Biochemist: A methionine sits where the target's helix passes from greasy side chains to charged ones. The target is an RNA-binding protein from unclassified Candidatus Omnitrophota, possibly just one domain: MRKQAASIKEVLKDVLKGMSGEKKQKIDRIKEAWLGALEPTASAHAQPVAFKAKRLVVSIDSSAWMYELNLKKPQIHRQLNEKLKKDDIFIKEMVFRIGEV

The starting design is a 69-residue minibinder: SDEEILSLINETAERAKELFKSPKLAEKMGARVVKAGLRLKSLGVSEDDIRKALDIILKMMKDFAEDNN

The two are predicted to dock like this:
């Protein structure tokens, strides 16, 4: 019983680890698409930090970059969804926030 | 029996796949259920305990699917 329960717990932990890996893969795909949608200088000041419930949060490290990227937000959003269609990832909303990059 | 355990594993894998809209993710999650079930079987876990463990896995995957669909 105790040995069997420990074995079951180990199997359940492996399943959880695998699902966490799938979540990490999704944000990594979004980060790759993000880098492809922006110039290198812009990407150094803005990066995706979270994706949940189809909402992408992007951290931007200055108000100047925040202003410039907000002007391009609809274009970037469209480009991301085009690039991510092959991965079955859809971004319903992008949120830009001041934060570390 | 082995046949009953294998049928349970396969049925559970199909139920897990139905939780996901992405065909690629669905296949990955179904494969994870099969792998988990076969590991439990190889460790000599009883059919009743395999059923309980697979039910827990389905609950974990349902929660995961709600966050990713």
């Amino acid at each position: 019983m105790r040995k069997q329960a420990a074995s079951i717990k180990e199997v359940l932990k492996d399943v959880l680890k695998g699902m966490s890996g799938e979540k990490k893969q999704k944000i990594d795909r979004i980060k790759e698409a993000w880098l492809g949608a922006l110039e290198p200088t812009a990407s150094a000041h803005a990066q995706p930090v979270a994706f949940k419930a189809k909402r992408l949060v992007v951290s931007i490290d200055s108000s100047a970059w925040m202003y410039e990227l907000n002007l391009k937000k609809p274009q970037i959003h469209r480009q991301l969804n085009e690039k991510l269609k092959k991965d079955d990832i859809f971004i319903k909303e992008m949120v830009f926030r001041i934060g570390e990059v | 029996s082995d046949e009953e355990i294998l049928s349970l594993i396969n049925e559970t894998a199909e139920r897990a796949k139905e939780l996901f809209k992405s065909p690629k993710l669905a296949e990955k999650m179904g494969a994870r259920v099969v792998k988990a079930g076969l590991r439990l079987k190889s460790l000599g876990v009883s059919e009743d305990d395999i059923r309980k463990a697979l039910d827990i896995i389905l609950k974990m995957m349902k929660d995961f699917a709600e966050d990713n669909n």

How do they meet?

Structural biologist: Every structure and outcome here is a computed prediction, untested by experiment. That methionine, target Met19, touches binder Met29, Met60, Met61 and Phe64. The binder's second and third helices also cover target Ile8, Val11, Leu12, Val15 and Leu16. This design is our reference until a candidate beats it.

Biochemist: Would P23T/L43F/D49E be a step backward for this binder?

Structural biologist: No, the prediction is more like standing still, so the reference stays. On helix 2, Phe43 rests against target Ser7 and Val11, where leucine only grazed Ser7. On helix 3, Glu49 trades a faint contact with target Ile8 for packing against Gln4. Thr23 loses proline's slight touch on target Asp88. The added contacts bring no net gain.

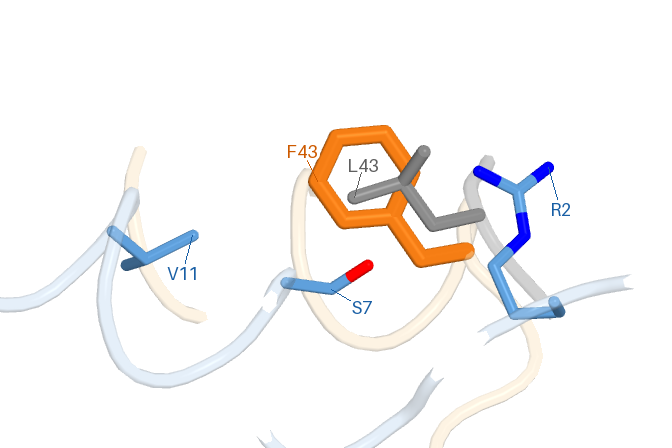
L43F, with the old side chain gray, the new one orange, and target Arg2, Ser7 and Val11 blue. The close-ups each come from a single predicted structure, whose polar contacts are dashed; the text counts only contacts that most of the models share.

Biochemist: Does S22D/R32E/I57F give the target a stronger partner than the reference?

Structural biologist: No, a far weaker predicted partner, with no reliable placement. Binder Ser22 hydrogen-bonded to target Asp88, and Arg32 paired with target Glu22, so both new acids may face repulsion. Phenylalanine may also crowd the spot where Ile57 met target Leu12 and Val15. The blame cannot be divided.

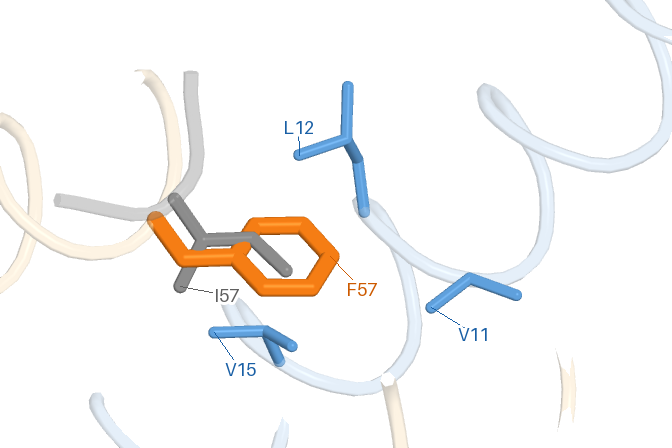
I57F beside target Val11, Leu12 and Val15.

Biochemist: Is the S22Y/A36W/L43V candidate predicted to be the better binder?

Structural biologist: No, predicted worse, and its position on the target is uncertain. Tyrosine replaces the loop serine that bonded to target Asp88. On helix 2, Ala36 only brushed target Val11 and Val15, as Leu43 did target Ser7. Tryptophan may need more room than alanine leaves, but that is a guess.

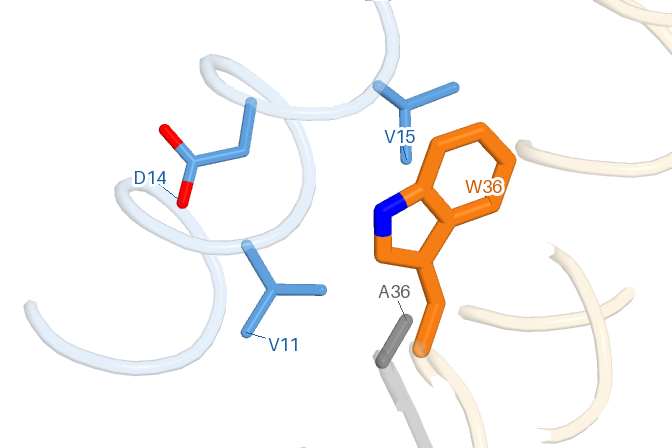
A36W beside target Val11, Asp14 and Val15.

Biochemist: Would K21D/L43Y be a step backward?

Structural biologist: No, a predicted step forward, and it becomes the reference. The binder's loop held Lys21 near target Lys54, positive against positive, and Asp21 turns that into a salt bridge. Tyr43 settles against target Ser7, which leucine hardly reached, and binder Asp67 gains a backbone hydrogen bond with target Ala53. The charge reversal is an appealing explanation, though neither swap is tested alone.

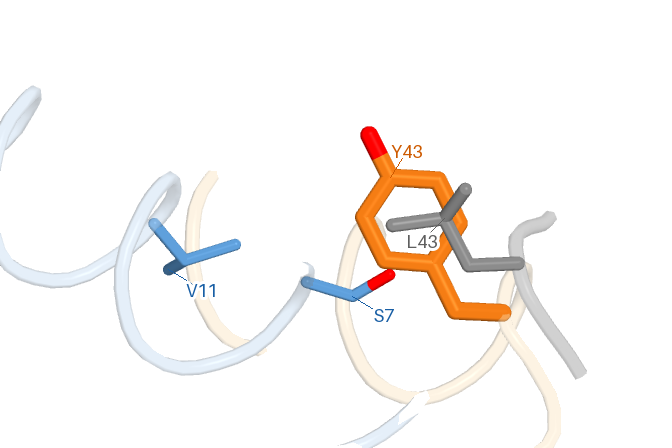
L43Y beside target Ser7 and Val11.

Biochemist: Does R32W/M61W/N69A make a stronger partner?

Structural biologist: No, a much weaker one in the prediction, without a dependable binding arrangement. Trp32 cannot reproduce arginine's salt bridge to target Glu22, and Trp61 puts a rigid ring where flexible methionine met target Met19. The binder's terminal Asn69 only skimmed target Ala53 and Lys54, so the bulky tryptophans seem likelier culprits.

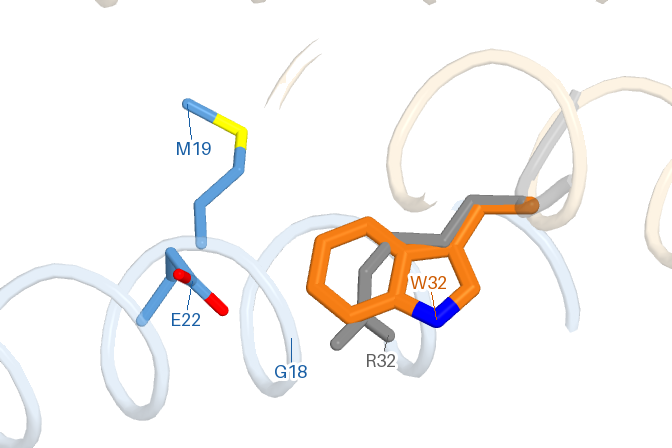
R32W beside target Gly18, Met19 and Glu22.

Biochemist: Is E3K predicted to bind better?

Structural biologist: No, predicted comparable, and it is not kept. Neither glutamate nor lysine at this helix 1 position makes lasting contact with the target, which probably explains the indifference to charge.

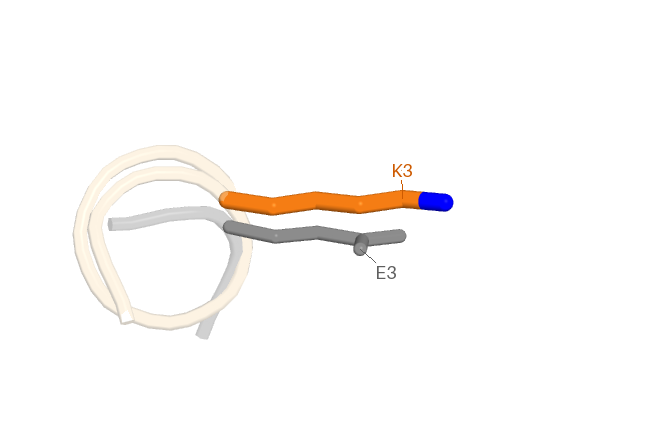
E3K, with no target residue near enough to draw.

Biochemist: Would F64K set the binder back?

Structural biologist: Yes, predicted binding worsens. Phe64, on helix 3, lay against target Met19 and Lys23. Lysine still touches Met19 and hydrogen-bonds to its backbone, but loses Lys23, possibly through repulsion. Binder Met60 also shifts from target Val15 to Leu12, and binder Lys24 loses its hydrogen bond to the backbone of target Lys86.

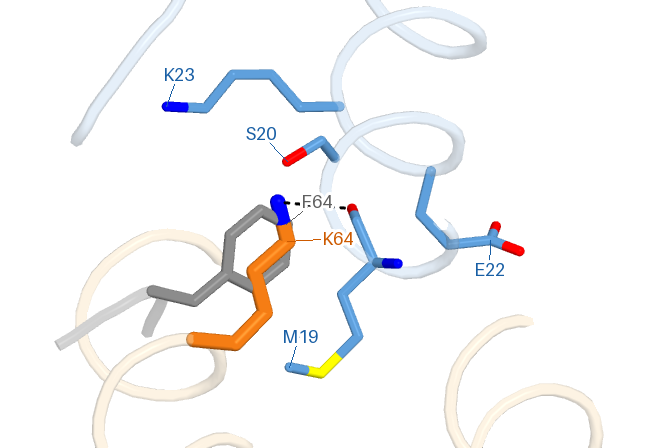
F64K beside target Met19, Ser20, Glu22 and Lys23.

Biochemist: Does S7K/R32M/S46E give the target a stronger partner?

Structural biologist: Yes, a stronger predicted partner, and all three swaps enter the reference. Met32 gives up arginine's salt bridge to target Glu22, but keeps Gly18 and adds Val15, suiting that nonpolar stretch. Binder Lys28 now leans on target Glu22, while binder Met29 leaves Glu22 and Met19. Binder position 7 stays out of contact and 46 still only grazes target Gln4, so Met32 is the likeliest contributor, though unproven.

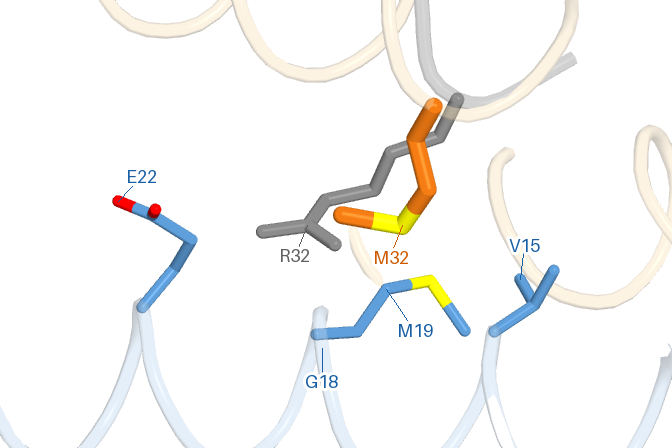
R32M beside target Val15, Gly18, Met19 and Glu22.

Biochemist: Is D21E/M60L/F64V predicted to be the better binder?

Structural biologist: No, predicted far worse. Glu21 keeps the charge yet loses the salt bridge to target Lys54, suggesting that length matters. Leu60 touches target Leu16 and Met19, where methionine held Val15 and Leu16. Val64 keeps target Met19 but misses Lys23. Renewed contacts from binder Met29 and Asn69 do not compensate, and any of the swaps could be responsible.

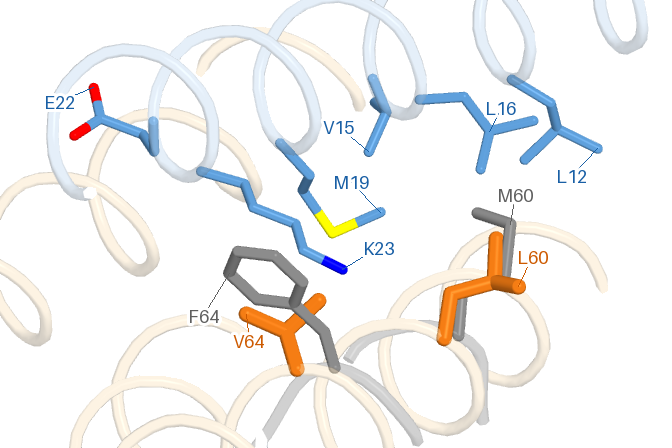
M60L and F64V beside target Val15, Leu16, Met19 and Lys23.

Biochemist: Would L40F be a step backward?

Structural biologist: No, predicted binding stands about still, and Leu40 stays. Either side chain on helix 2 covers target Ile8 and Val11, so the ring seems merely tolerated. Binder Lys24 gains a backbone hydrogen bond to target Asp88, and Met29 regains target Met19, without evident benefit.

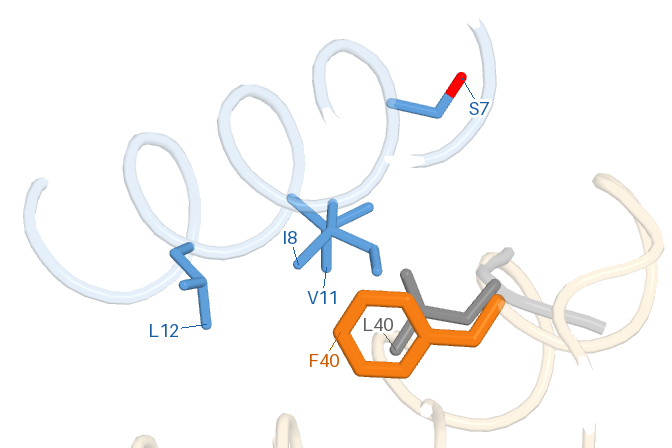
L40F beside target Ser7, Ile8, Val11 and Leu12.

Biochemist: Does N68Q offer a stronger partner than the reference?

Structural biologist: Yes, stronger as modelled, making it the new reference. Both amides, at the end of helix 3, hydrogen-bond to target Lys26, but neighbouring binder Asp67 now gains a salt bridge with target Lys23. Glutamine's extra carbon may let the helix end sit more favorably while preserving its own bond.

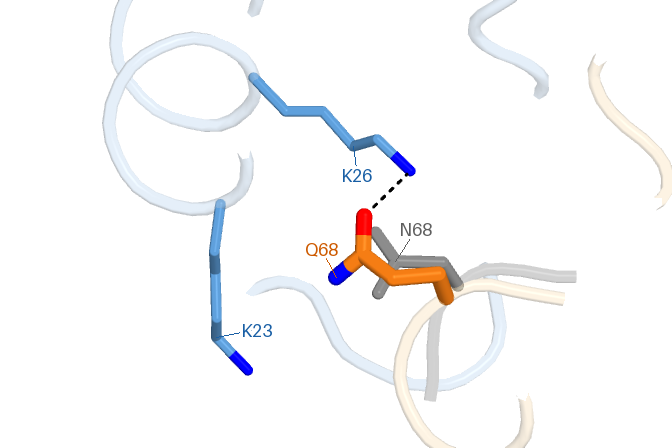
N68Q beside target Lys23 and Lys26.

Biochemist: Is the F64L candidate predicted to bind better?

Structural biologist: No, predicted much worse. Leucine still touches target Met19 and Lys23, and binder Met61 and Gln68 even gain packing, although Met60 loses target Val15. Those contacts hardly explain so large a drop. Since lysine and valine also appear in poorer candidates, the broad aromatic face may be what matters here.

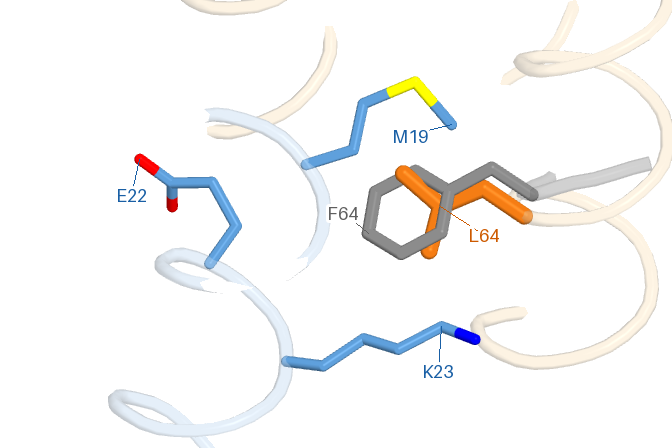
F64L beside target Met19, Glu22 and Lys23.

Biochemist: Would S22H/M60V move the binder backward?

Structural biologist: Yes, predicted binding worsens sharply. Met60 spanned target Val15, Leu16 and Met19, whereas short, branched valine reaches only Met19. His22, like serine, scarcely meets target Asp88, but its neighbours suffer: binder Asp21 loses target Lys54, and binder Lys24 loses its bond to target Lys86 and its packing against Asp88. Either region could account for the decline.

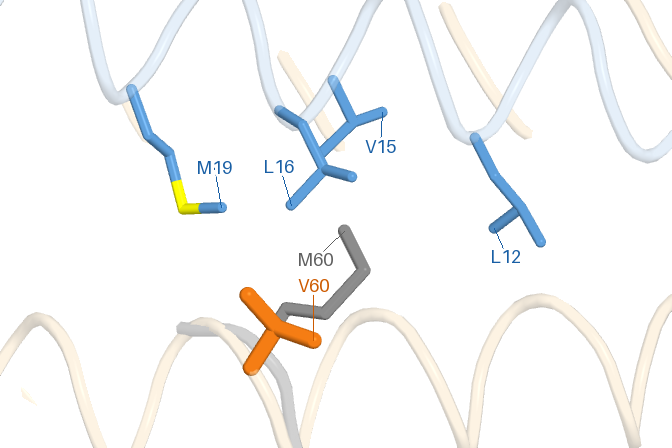
M60V beside target Leu12, Val15, Leu16 and Met19.

Biochemist: Does A53G give the target a stronger partner?

Structural biologist: No, an equivalent one by prediction, so the reference stands. Binder Ala53, on helix 3, only brushed target Ile8 and Leu12, and glycine still brushes Leu12. Binder Tyr43 picks up target Val11. The missing methyl apparently contributes little.

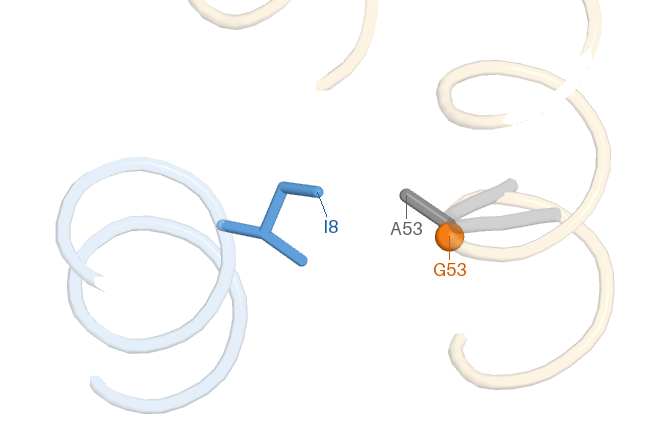
A53G beside target Ile8.

Biochemist: Is V45M/D67L predicted to be the better binder?

Structural biologist: No, predicted far worse. In the loop, Met45 meets target Gln4 and Ile8 just as valine did. Leu67 keeps the backbone bond with target Ala53 and rests against Lys52, but forfeits the salt bridge to Lys23. Removing an acid among target lysines is the plausible cost, though Met45 cannot be cleared.

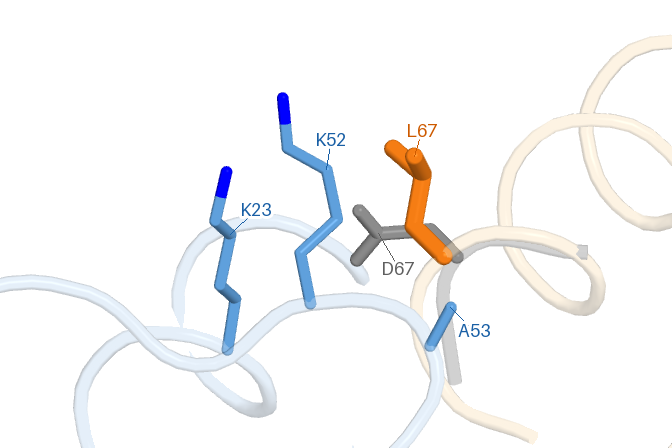
D67L beside target Lys23, Lys52 and Ala53.

Biochemist: Would S22K be a step backward?

Structural biologist: Yes, a large one in predicted binding. Lys22 lies against target Asp88, which serine hardly touched, yet binder Asp21 loses its bridge to target Lys54. Binder Lys24 also loses its bond to target Lys86 and its packing against Asp88. The histidine candidate shows the same losses, suggesting that small serine lets this loop position its neighbours.

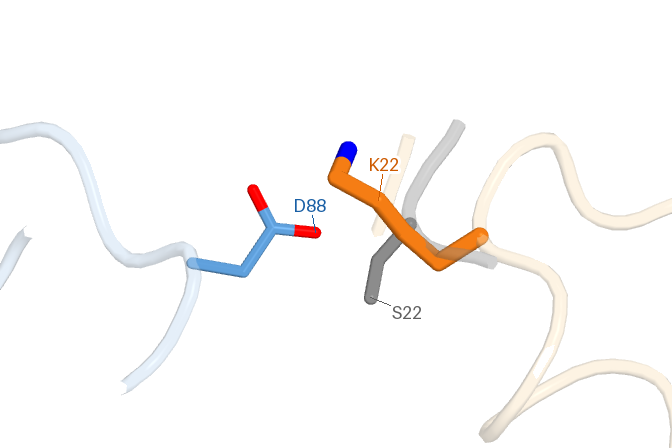
S22K beside target Asp88.

Biochemist: Does K24E/A53F make a stronger partner?

Structural biologist: No, it is expected to be far weaker. Lys24, early in helix 2, bonded to target Lys86 and Asp88. Glutamate only skims target Asp87 and Asp88, probably repelled, and the bridge from binder Asp21 to target Lys54 disappears. Phe53 presses on target Ile8, which alanine grazed, but binder Ile56 loses target Leu12, perhaps wedged away. Their effects cannot be separated.

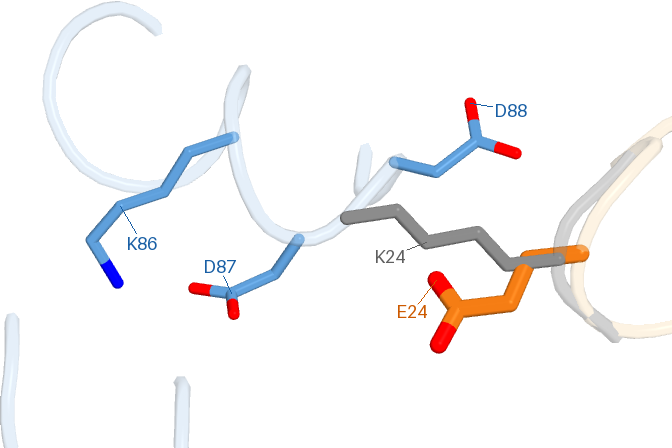
K24E beside target Lys86, Asp87 and Asp88.

Biochemist: Which design comes out best overall?

Structural biologist: The one carrying S7K/K21D/R32M/L43Y/S46E/N68Q, predicted to bind far better than the start, with a confidently modelled interface: SDEEILKLINETAERAKELFDSPKLAEKMGAMVVKAGLRLKSYGVEEDDIRKALDIILKMMKDFAEDQN

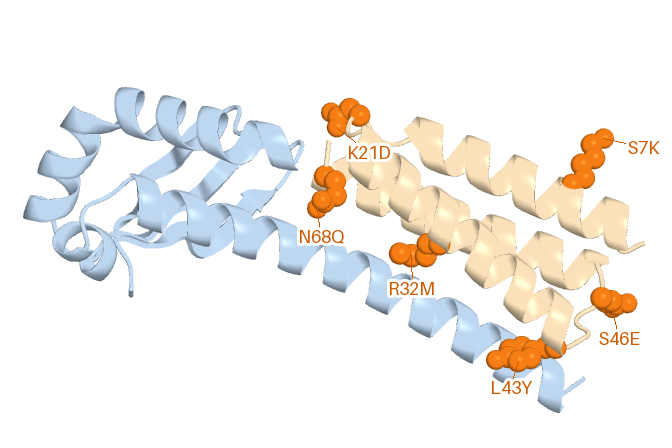
The final complex, with the target pale blue, the binder pale orange and the changed side chains as orange spheres.

Biochemist: So what does this target want from a binder?

Structural biologist: The predictions favor a nonpolar face along the target helix from Ile8 to Met19, supplied by binder Met32, Leu40, Val45, Ile56 and Ile57, with long, flexible Met60 and aromatic Phe64 around target Met19. Binder Tyr43 covers target Ser7 at one end.

Around that face they favor matched polar groups: binder Asp21 and Asp67 for target Lys54 and Lys23, Gln68 for target Lys26, and Lys24 by target Lys86 and Asp88. Binder Lys28 and Arg39 pair with target Glu22 and Asp14, though no swap tests them.

They argue most directly against losing the ring at binder position 64 or putting lysine in place of small Ser22. From combined swaps, they also caution against shortening Met60, lengthening Asp21, removing the charge of Asp67, reversing that of Lys24, and crowding the central interface with large rings. A new contact is a poor bargain when it displaces those its neighbours already make.